Nanobody substitutions against U2 small nuclear ribonucleoprotein B

The target is U2 small nuclear ribonucleoprotein B from Hexamita inflata: MSTNTAYLKNLPMNVKANELKELLMCIAEQYGPVIEIVVKRNNRSTQAFVTFASFKDLDAFLAQKTIEIDDNVVIIERSKANSSVVKV

The starting nanobody, numbered sequentially like the target, is: QVQLQESGGGLVQAGGSLRLSCAASGRTDSIKIMGWFRQAPGKEREFVATVLWSSGSTVYADFVKGRFTLSRDNAKNMVYLQMNSLKPEDTAVYYCGAILRGEVVPGFGGFGYWGQGTQVTVSS

A model of the two together, with the target as the first chain:
């Protein structure tokens, strides 16, 4: 089972996670309804997952390939199965 | 609520520069995000650049590639878009948009307030 989720990497470490979520929401919602945004941060990296309601809207978002947040080029990829994969 | 007025558009040769301005008035104390969008003839409106009002953090679309710089002046409720190294494909109507804190805006990517647009034309 796959999700309509984009994976974003290389987000800036110096921007608060809630602020990154706000920025990503406003950008992502231009492509279609967004179900969820999760920002994950550890001491080396900040990543994000953006889940769309529809596959078509995810594809439109992925076509951007990158966005630049502050001085960071953020790479946008289709999320591969990870801990969110349902194993029921 | 909030009113937005763009200015600074015009005709410029490829390789040239323009500076767009957007003035916000009304409920400016509630601004969360402001940004620039563009729409070329026959194309959908597309994101160019946004700024988070509280911190000044910016986001640029991939096609910008360092050519445009968004800046803000919180005291004057202004955002600017410095556009350098302009190309014919940058020809579009440029719109200023805003998201206000605490508002839900269905169907428009969260931006509920728009200016009337300013034309940018880049000749080869």
């Amino acid at each position: 089972m796959s999700t309509n989720t984009a994976y974003l990497k290389n987000l800036p470490m110096n921007v608060k996670a809630n602020e990154l979520k706000e920025l990503l929401m406003c950008i992502a919602e231009q492509y279609g309804p967004v179900i969820e945004i999760v920002v994950k941060r550890n001491n080396r990296s900040t990543q994000a997952f953006v889940t769309f309601a529809s596959f078509k809207d995810l594809d439109a978002f992925l076509a951007q390939k990158t966005i630049e947040i502050d001085d960071n080029v953020v790479i946008i990829e289709r999320s591969k199965a990870n801990s969110s994969v349902v194993k029921v | 609520q909030v009113q937005l007025q763009e200015s600074g558009g015009g005709l410029v040769q490829a390789g040239g520069s323009l500076r767009l301005s957007c003035a916000a008035s009304g409920r400016t104390d509630s601004i969360k995000i402001m940004g620039w969008f563009r729409q070329a003839p026959g194309k959908e409106r597309e994101f160019v650049a946004t700024v988070l009002w509280s911190s000044g953090s910016t986001v640029y679309a991939d096609f910008v590639k360092g050519r445009f710089t968004l800046s803000r002046d919180n005291a004057k409720n202004m955002v600017y878009l410095q556009m350098n190294s302009l190309k014919p494909e940058d020809t579009a109507v440029y719109y200023c948009g805003a998201i206000l804190r605490g508002e839900v805006v269905p169907g428009f990517g969260g931006f509920g307030y728009w200016g009337q647009g300013t034309q940018v034309t880049v000749s080869s």

All structures and outcomes here are a model's predictions, plausible but untested by experiment.

What does I33F+E103I do to the starting design, our first template? This candidate scores above it and becomes the template. In CDR1, I33 packs only against target C26, whereas the broader F33 ring also reaches E22 and L23 on that helix. Binder K32 gains a salt bridge to target E22. Position 103, in CDR3, makes no steady contact either way, so the ring is the likelier contributor, though it is not tested alone.

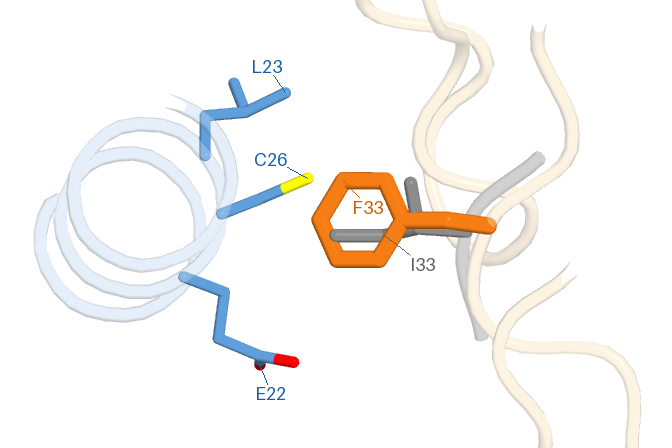
I33F beside target E22, L23 and C26, with the old side chain gray, the new one orange and target residues blue. Dashes in these pictures mark polar contacts in a single prediction; the text goes by what most predictions agree on, which may be fewer bonds.

How about T58K+I99L? The candidate scores level with the template, which stays. CDR2 position 58 hydrogen-bonds to target D70 through its backbone, which lysine does as well as threonine. In CDR3, I99 only grazes target C26, so L99 has little to lose.

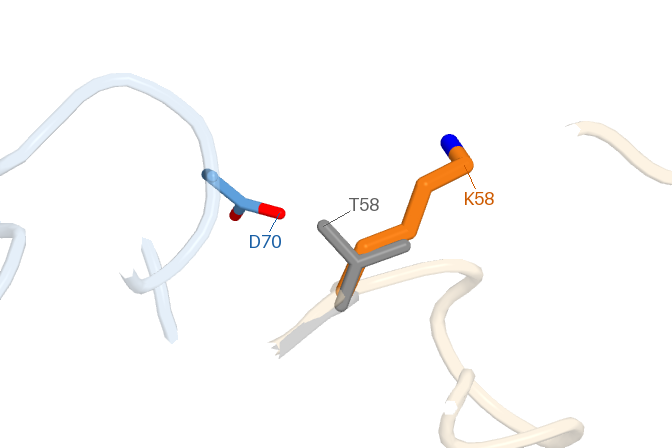
T58K beside target D70.

What happens with G109R+F111Y in CDR3? By the model, it is far less likely to bind. G109 lies lightly against target C26, E29 and Q30, while R109 finds no steady partner. Y111 still packs on target C26, and binder F108 loses its backbone hydrogen bond to Q30. Arginine's bulk or tyrosine's hydroxyl may fit poorly, but the contacts do not say which.

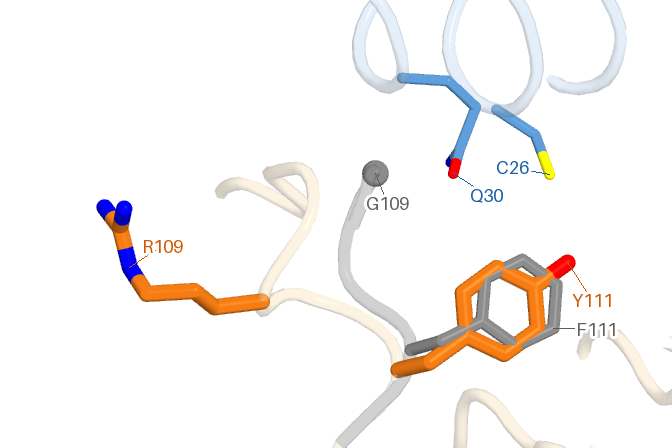
G109R+F111Y near target C26 and Q30, with the old binder laid onto the new pose.

Can CDR2 take L52R+S55D? This candidate scores far below the template, and the model cannot place it reliably. In the template, L52 packs against target E19 and L23, and S55 brushes E19. Plausibly, arginine spoils a nonpolar contact while aspartate repels the glutamate.

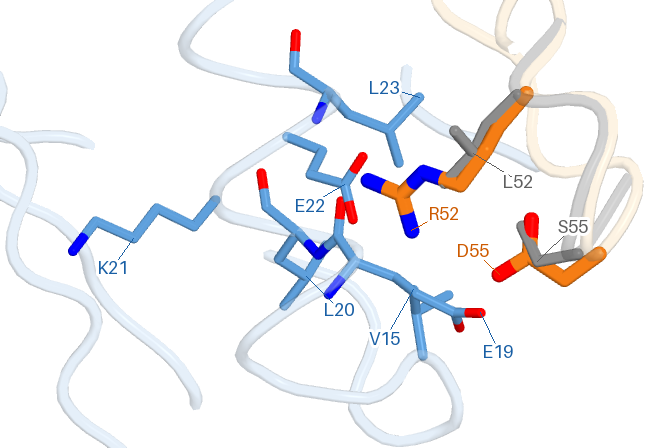
L52R+S55D laid onto the earlier pose, near target E19, E22 and L23.

And L52A+S54D, in the same loop? It also scores far below the template. Alanine hardly reaches target E19 and L23, which leucine covers, and D54 loses serine's light touch on E19, although binder S55 gains a hydrogen bond there. Lost packing and charge repulsion are both reasonable suspects.

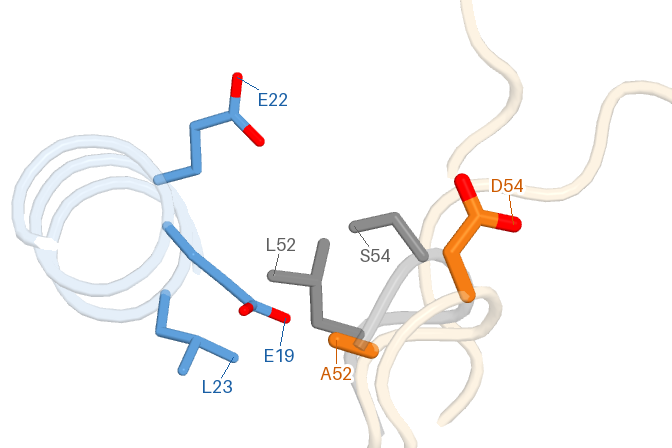
L52A+S54D near target E19, E22 and L23.

Where does K32Q+V104F land? It is more likely to bind, by the model, and becomes the template. In CDR1, Q32 trades lysine's salt bridge with target E22 for a hydrogen bond. In CDR3, F104 packs on target E29, where valine makes no steady contact, and the backbones of binder G107 and G109 now hydrogen-bond to E29. The ring may settle the loop against this glutamate, though either substitution could contribute.

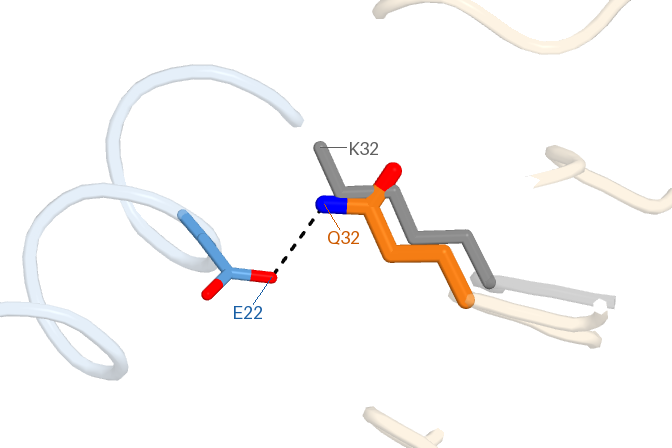
K32Q beside target E22.

What follows from S57L+F104T? The candidate scores far below the new template. In CDR2, S57 packs on target L23 and hydrogen-bonds to D70; leucine packs on V15, L23 and I69 but cannot supply that bond. T104 loses target E29, as do binder G107 and G109. Extra nonpolar contact apparently does not cover these losses.

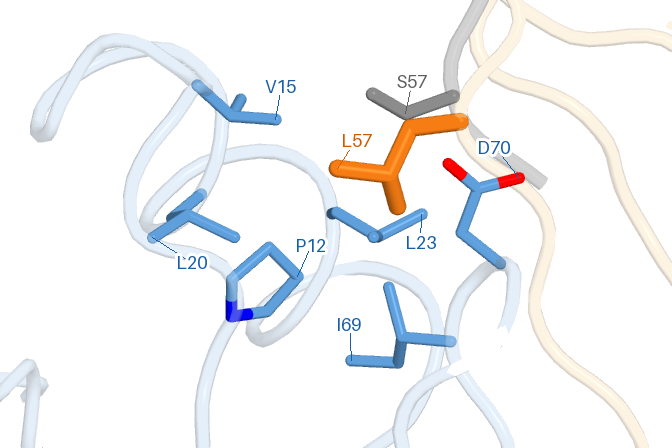
S57L among target V15, L23, I69 and D70.

How does S55G+G109R fare? It scores below the template. Position 55 only brushes target E19 either way. R109 packs on target E29 and Q30 and hydrogen-bonds to Q30, but the glycine backbone bonds to E29 and the F104 packing disappear. Arginine seems to displace the loop's existing arrangement.

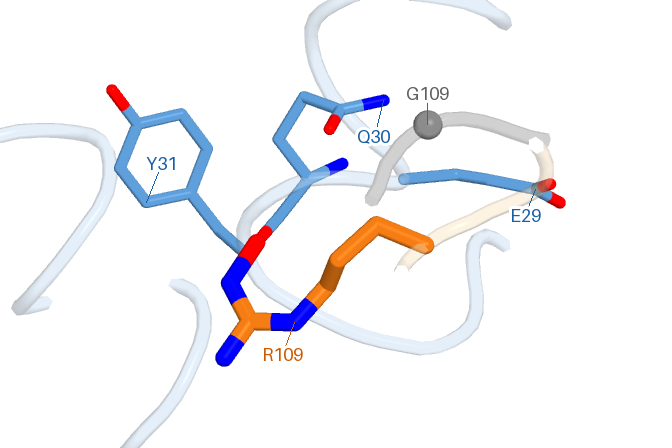
G109R near target E29, Q30 and Y31, with the old binder laid onto the new pose.

What of S54G+G107E? By the model, this candidate is less likely to bind. Glycine lacks the hydroxyl with which the template's S54 hydrogen-bonds to target E19. E107 loses the backbone bond to target E29, perhaps through repulsion between the acids, and binder F104 and G109 lose E29 too.

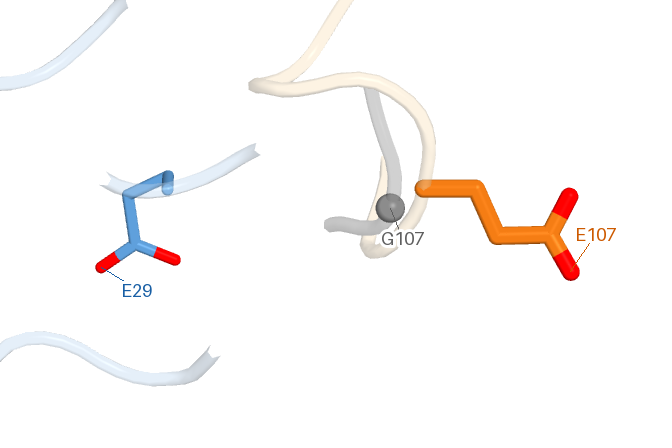
G107E near target E29.

Does F104I+G109Y change the picture? It scores far below the template. I104 makes no steady contact, so being hydrophobic seems insufficient at this position. Y109 packs on target E29 and Q30, but its backbone bonds to Q30 instead of E29, and binder G107 loses its E29 bond.

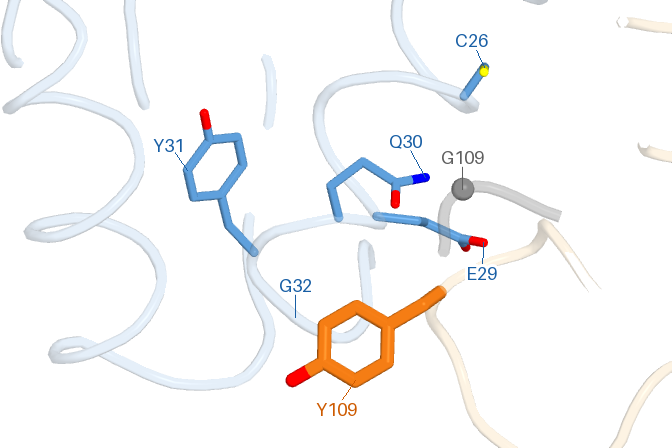
G109Y near target C26, E29 and Q30.

What would you expect from G107K+F111L? The model makes it far less likely to bind. K107 bonds backbone to backbone with target E29, forming no salt bridge despite its charge, and binder G109 loses its E29 bond. L111 gives up the packing on target C26, suggesting that leucine lacks the ring's reach.

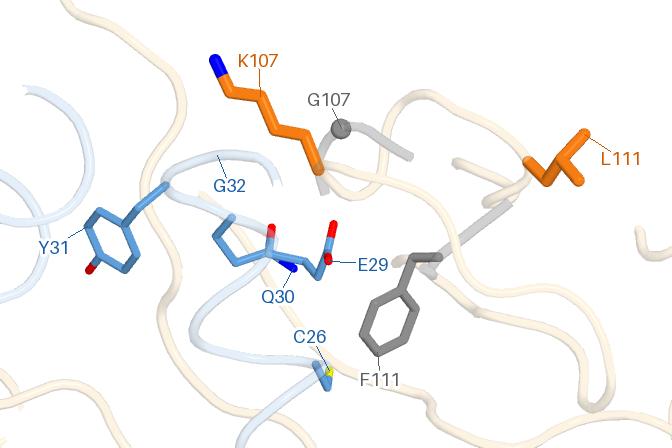
G107K+F111L near target C26, E29 and Q30.

And from T58E+F104P? This one scores far below the template. E58 preserves the backbone bonds to target D70, though it brings a like charge nearby. P104 loses the packing on target E29, and the bonds from binder G107 and G109 vanish, making CDR3 the more visible casualty.

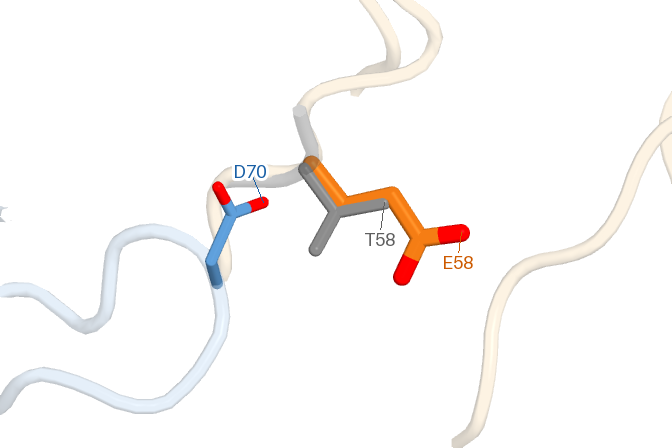
T58E beside target D70.

What if F33I+I103E restores those two starting residues? The candidate scores far below the template. I33 retains target C26 but gives up E22 and L23, while position 103 still has no steady partner. This fits a role for the ring, although an indirect effect at 103 remains possible.

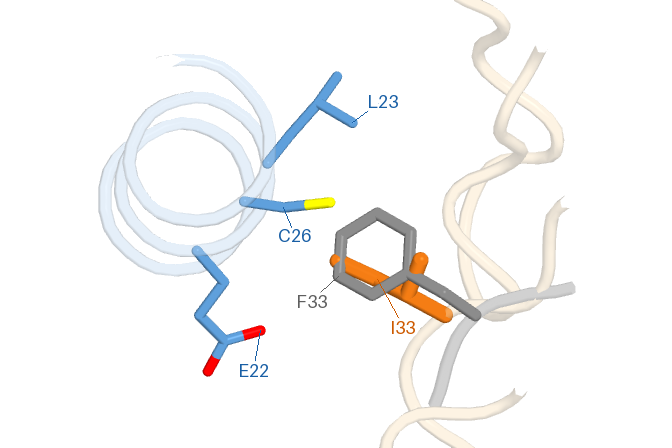
F33I beside target E22, L23 and C26.

How does the model treat L52Y+F111Y? It finds the candidate far less likely to bind. Y52 packs on target E19 and E22 and hydrogen-bonds to E22, but loses L23, as does binder S57. Y111 keeps target C26. Uncovering the nonpolar L23 may cost more than a new polar bond returns.

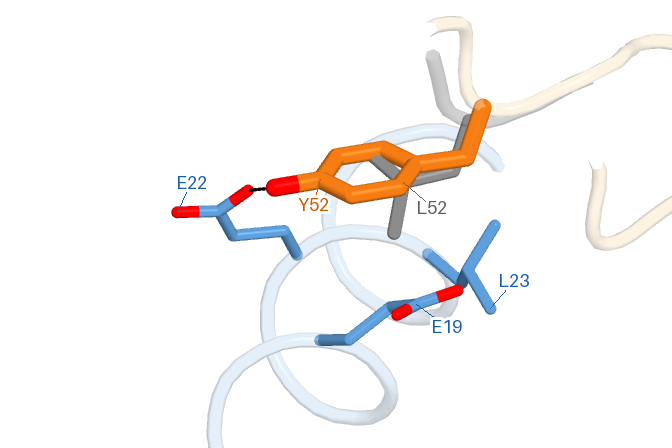
L52Y beside target E19, E22 and L23.

What does L52V+S57Q bring? It scores far below the template, with no dependable pose from which to read contacts. Both template residues pack on target L23, so a shorter valine and a longer glutamine may upset a shared fit.

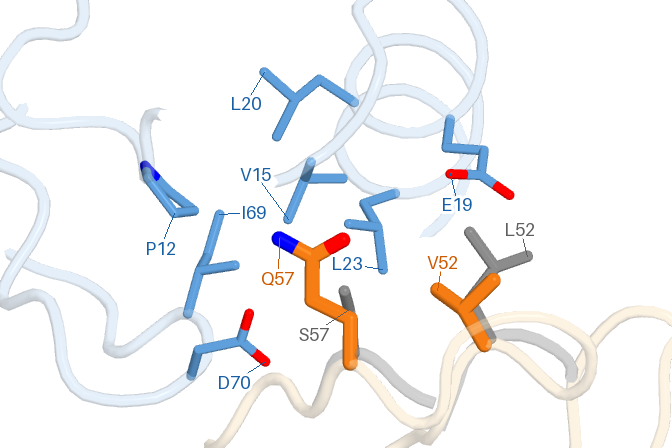
L52V+S57Q laid onto the earlier pose, near target E19, L23, I69 and D70.

How about I99M+G109W? By the model, it is far less likely to bind. M99 loses a marginal touch on target C26. W109 packs on target Q30 and hydrogen-bonds to its backbone, but positions 107 and 109 no longer bond to E29. Again, bulk at 109 seems to draw the loop away from E29.

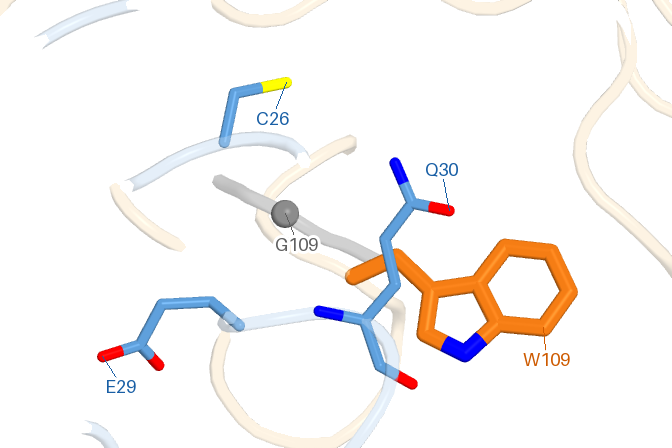
G109W near target C26, E29 and Q30.

Where does G56R+F104A fall? It scores below the template. CDR2 position 56 has no steady contact as either residue. A104 loses target E29, and the bonds from binder G107 and G109 go too, as in every replacement of F104 so far. The ring probably supports those bonds.

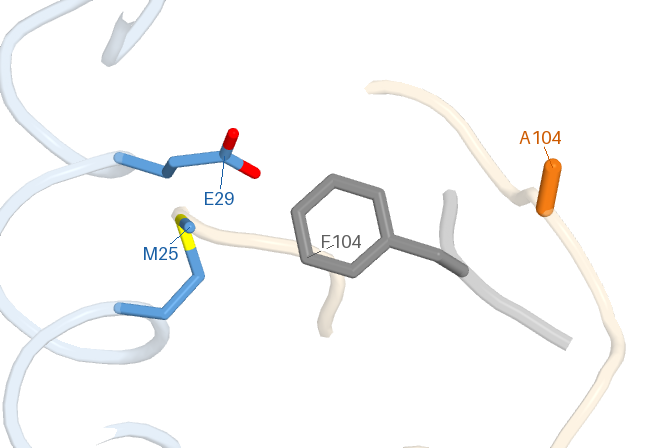
F104A near target M25 and E29.

What comes of S57Y+T58K? The candidate scores far below the template. Y57 hydrogen-bonds to target N14 and packs on N14, V15, I69 and D70, but sacrifices serine's D70 bond and L23 contact. K58 keeps its backbone bonds, while binder Y60 loses its backbone pairing with target E68. Since T58K was tolerated earlier, tyrosine is the likelier culprit.

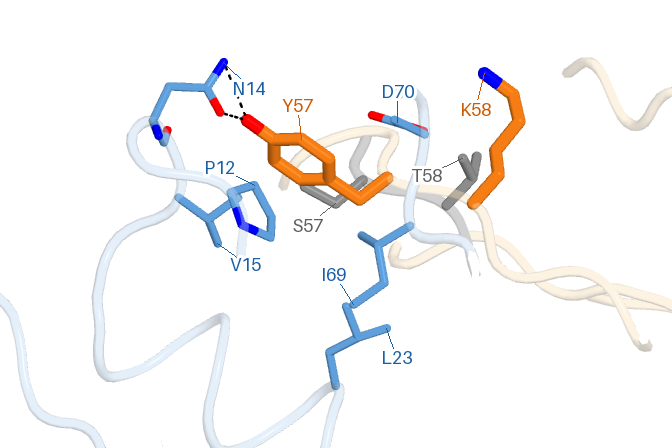
S57Y+T58K near target N14, V15, I69 and D70.

And V59I+F108L? It is less likely to bind, by the model. In CDR2, V59 packs on target L23, I27 and I69, while the larger isoleucine keeps only L23, suggesting a snug site. CDR3 position 108 barely meets the target as either residue.

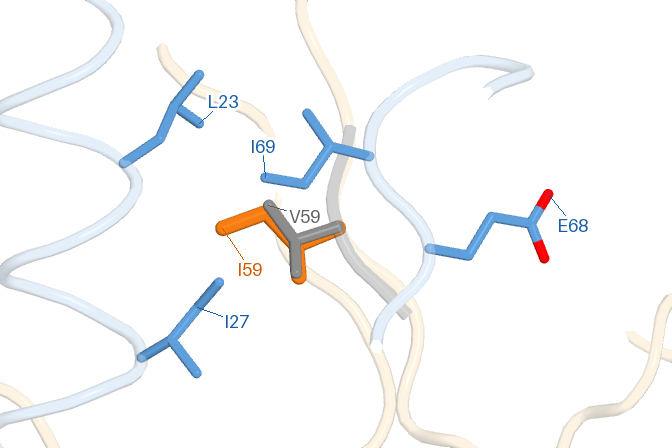
V59I among target L23, I27 and I69.

Which design leads overall? The template carrying K32Q+I33F+E103I+V104F, which scores far above the start and has a confidently predicted interface.

Its sequence is: QVQLQESGGGLVQAGGSLRLSCAASGRTDSIQFMGWFRQAPGKEREFVATVLWSSGSTVYADFVKGRFTLSRDNAKNMVYLQMNSLKPEDTAVYYCGAILRGIFVPGFGGFGYWGQGTQVTVSS

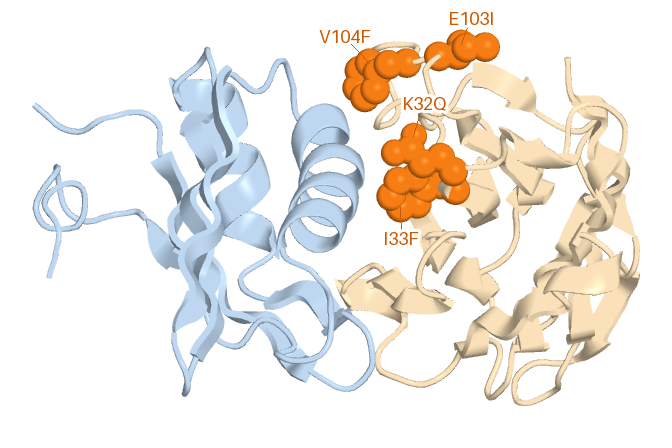
The final complex, with the target pale blue, the binder pale orange and side chains that differ from the start as orange spheres.

What, then, does this target want? The predictions favor nonpolar cover over target L23, C26, I27 and I69, supplied by binder F33, L52, V59 and F111, with framework F37 and F47 extending it to Q30. Around that patch, they favor neutral polar side chains facing the target's acids: binder Q32 at E22, S54 at E19 and S57 at D70. The backbones of binder T58 and Y60 pair with target D70 and E68, and binder D62 hydrogen-bonds to T66. At target E29, they favor an aromatic ring at binder 104 with glycines at 107 and 109.

Since substitutions come in pairs, individual preferences remain inferences. Still, the predictions argue against bulk at binder 57 or 109, acids facing target E19 or E29, resizing binder L52 or V59, and replacing the phenylalanines at 33, 104 and 111.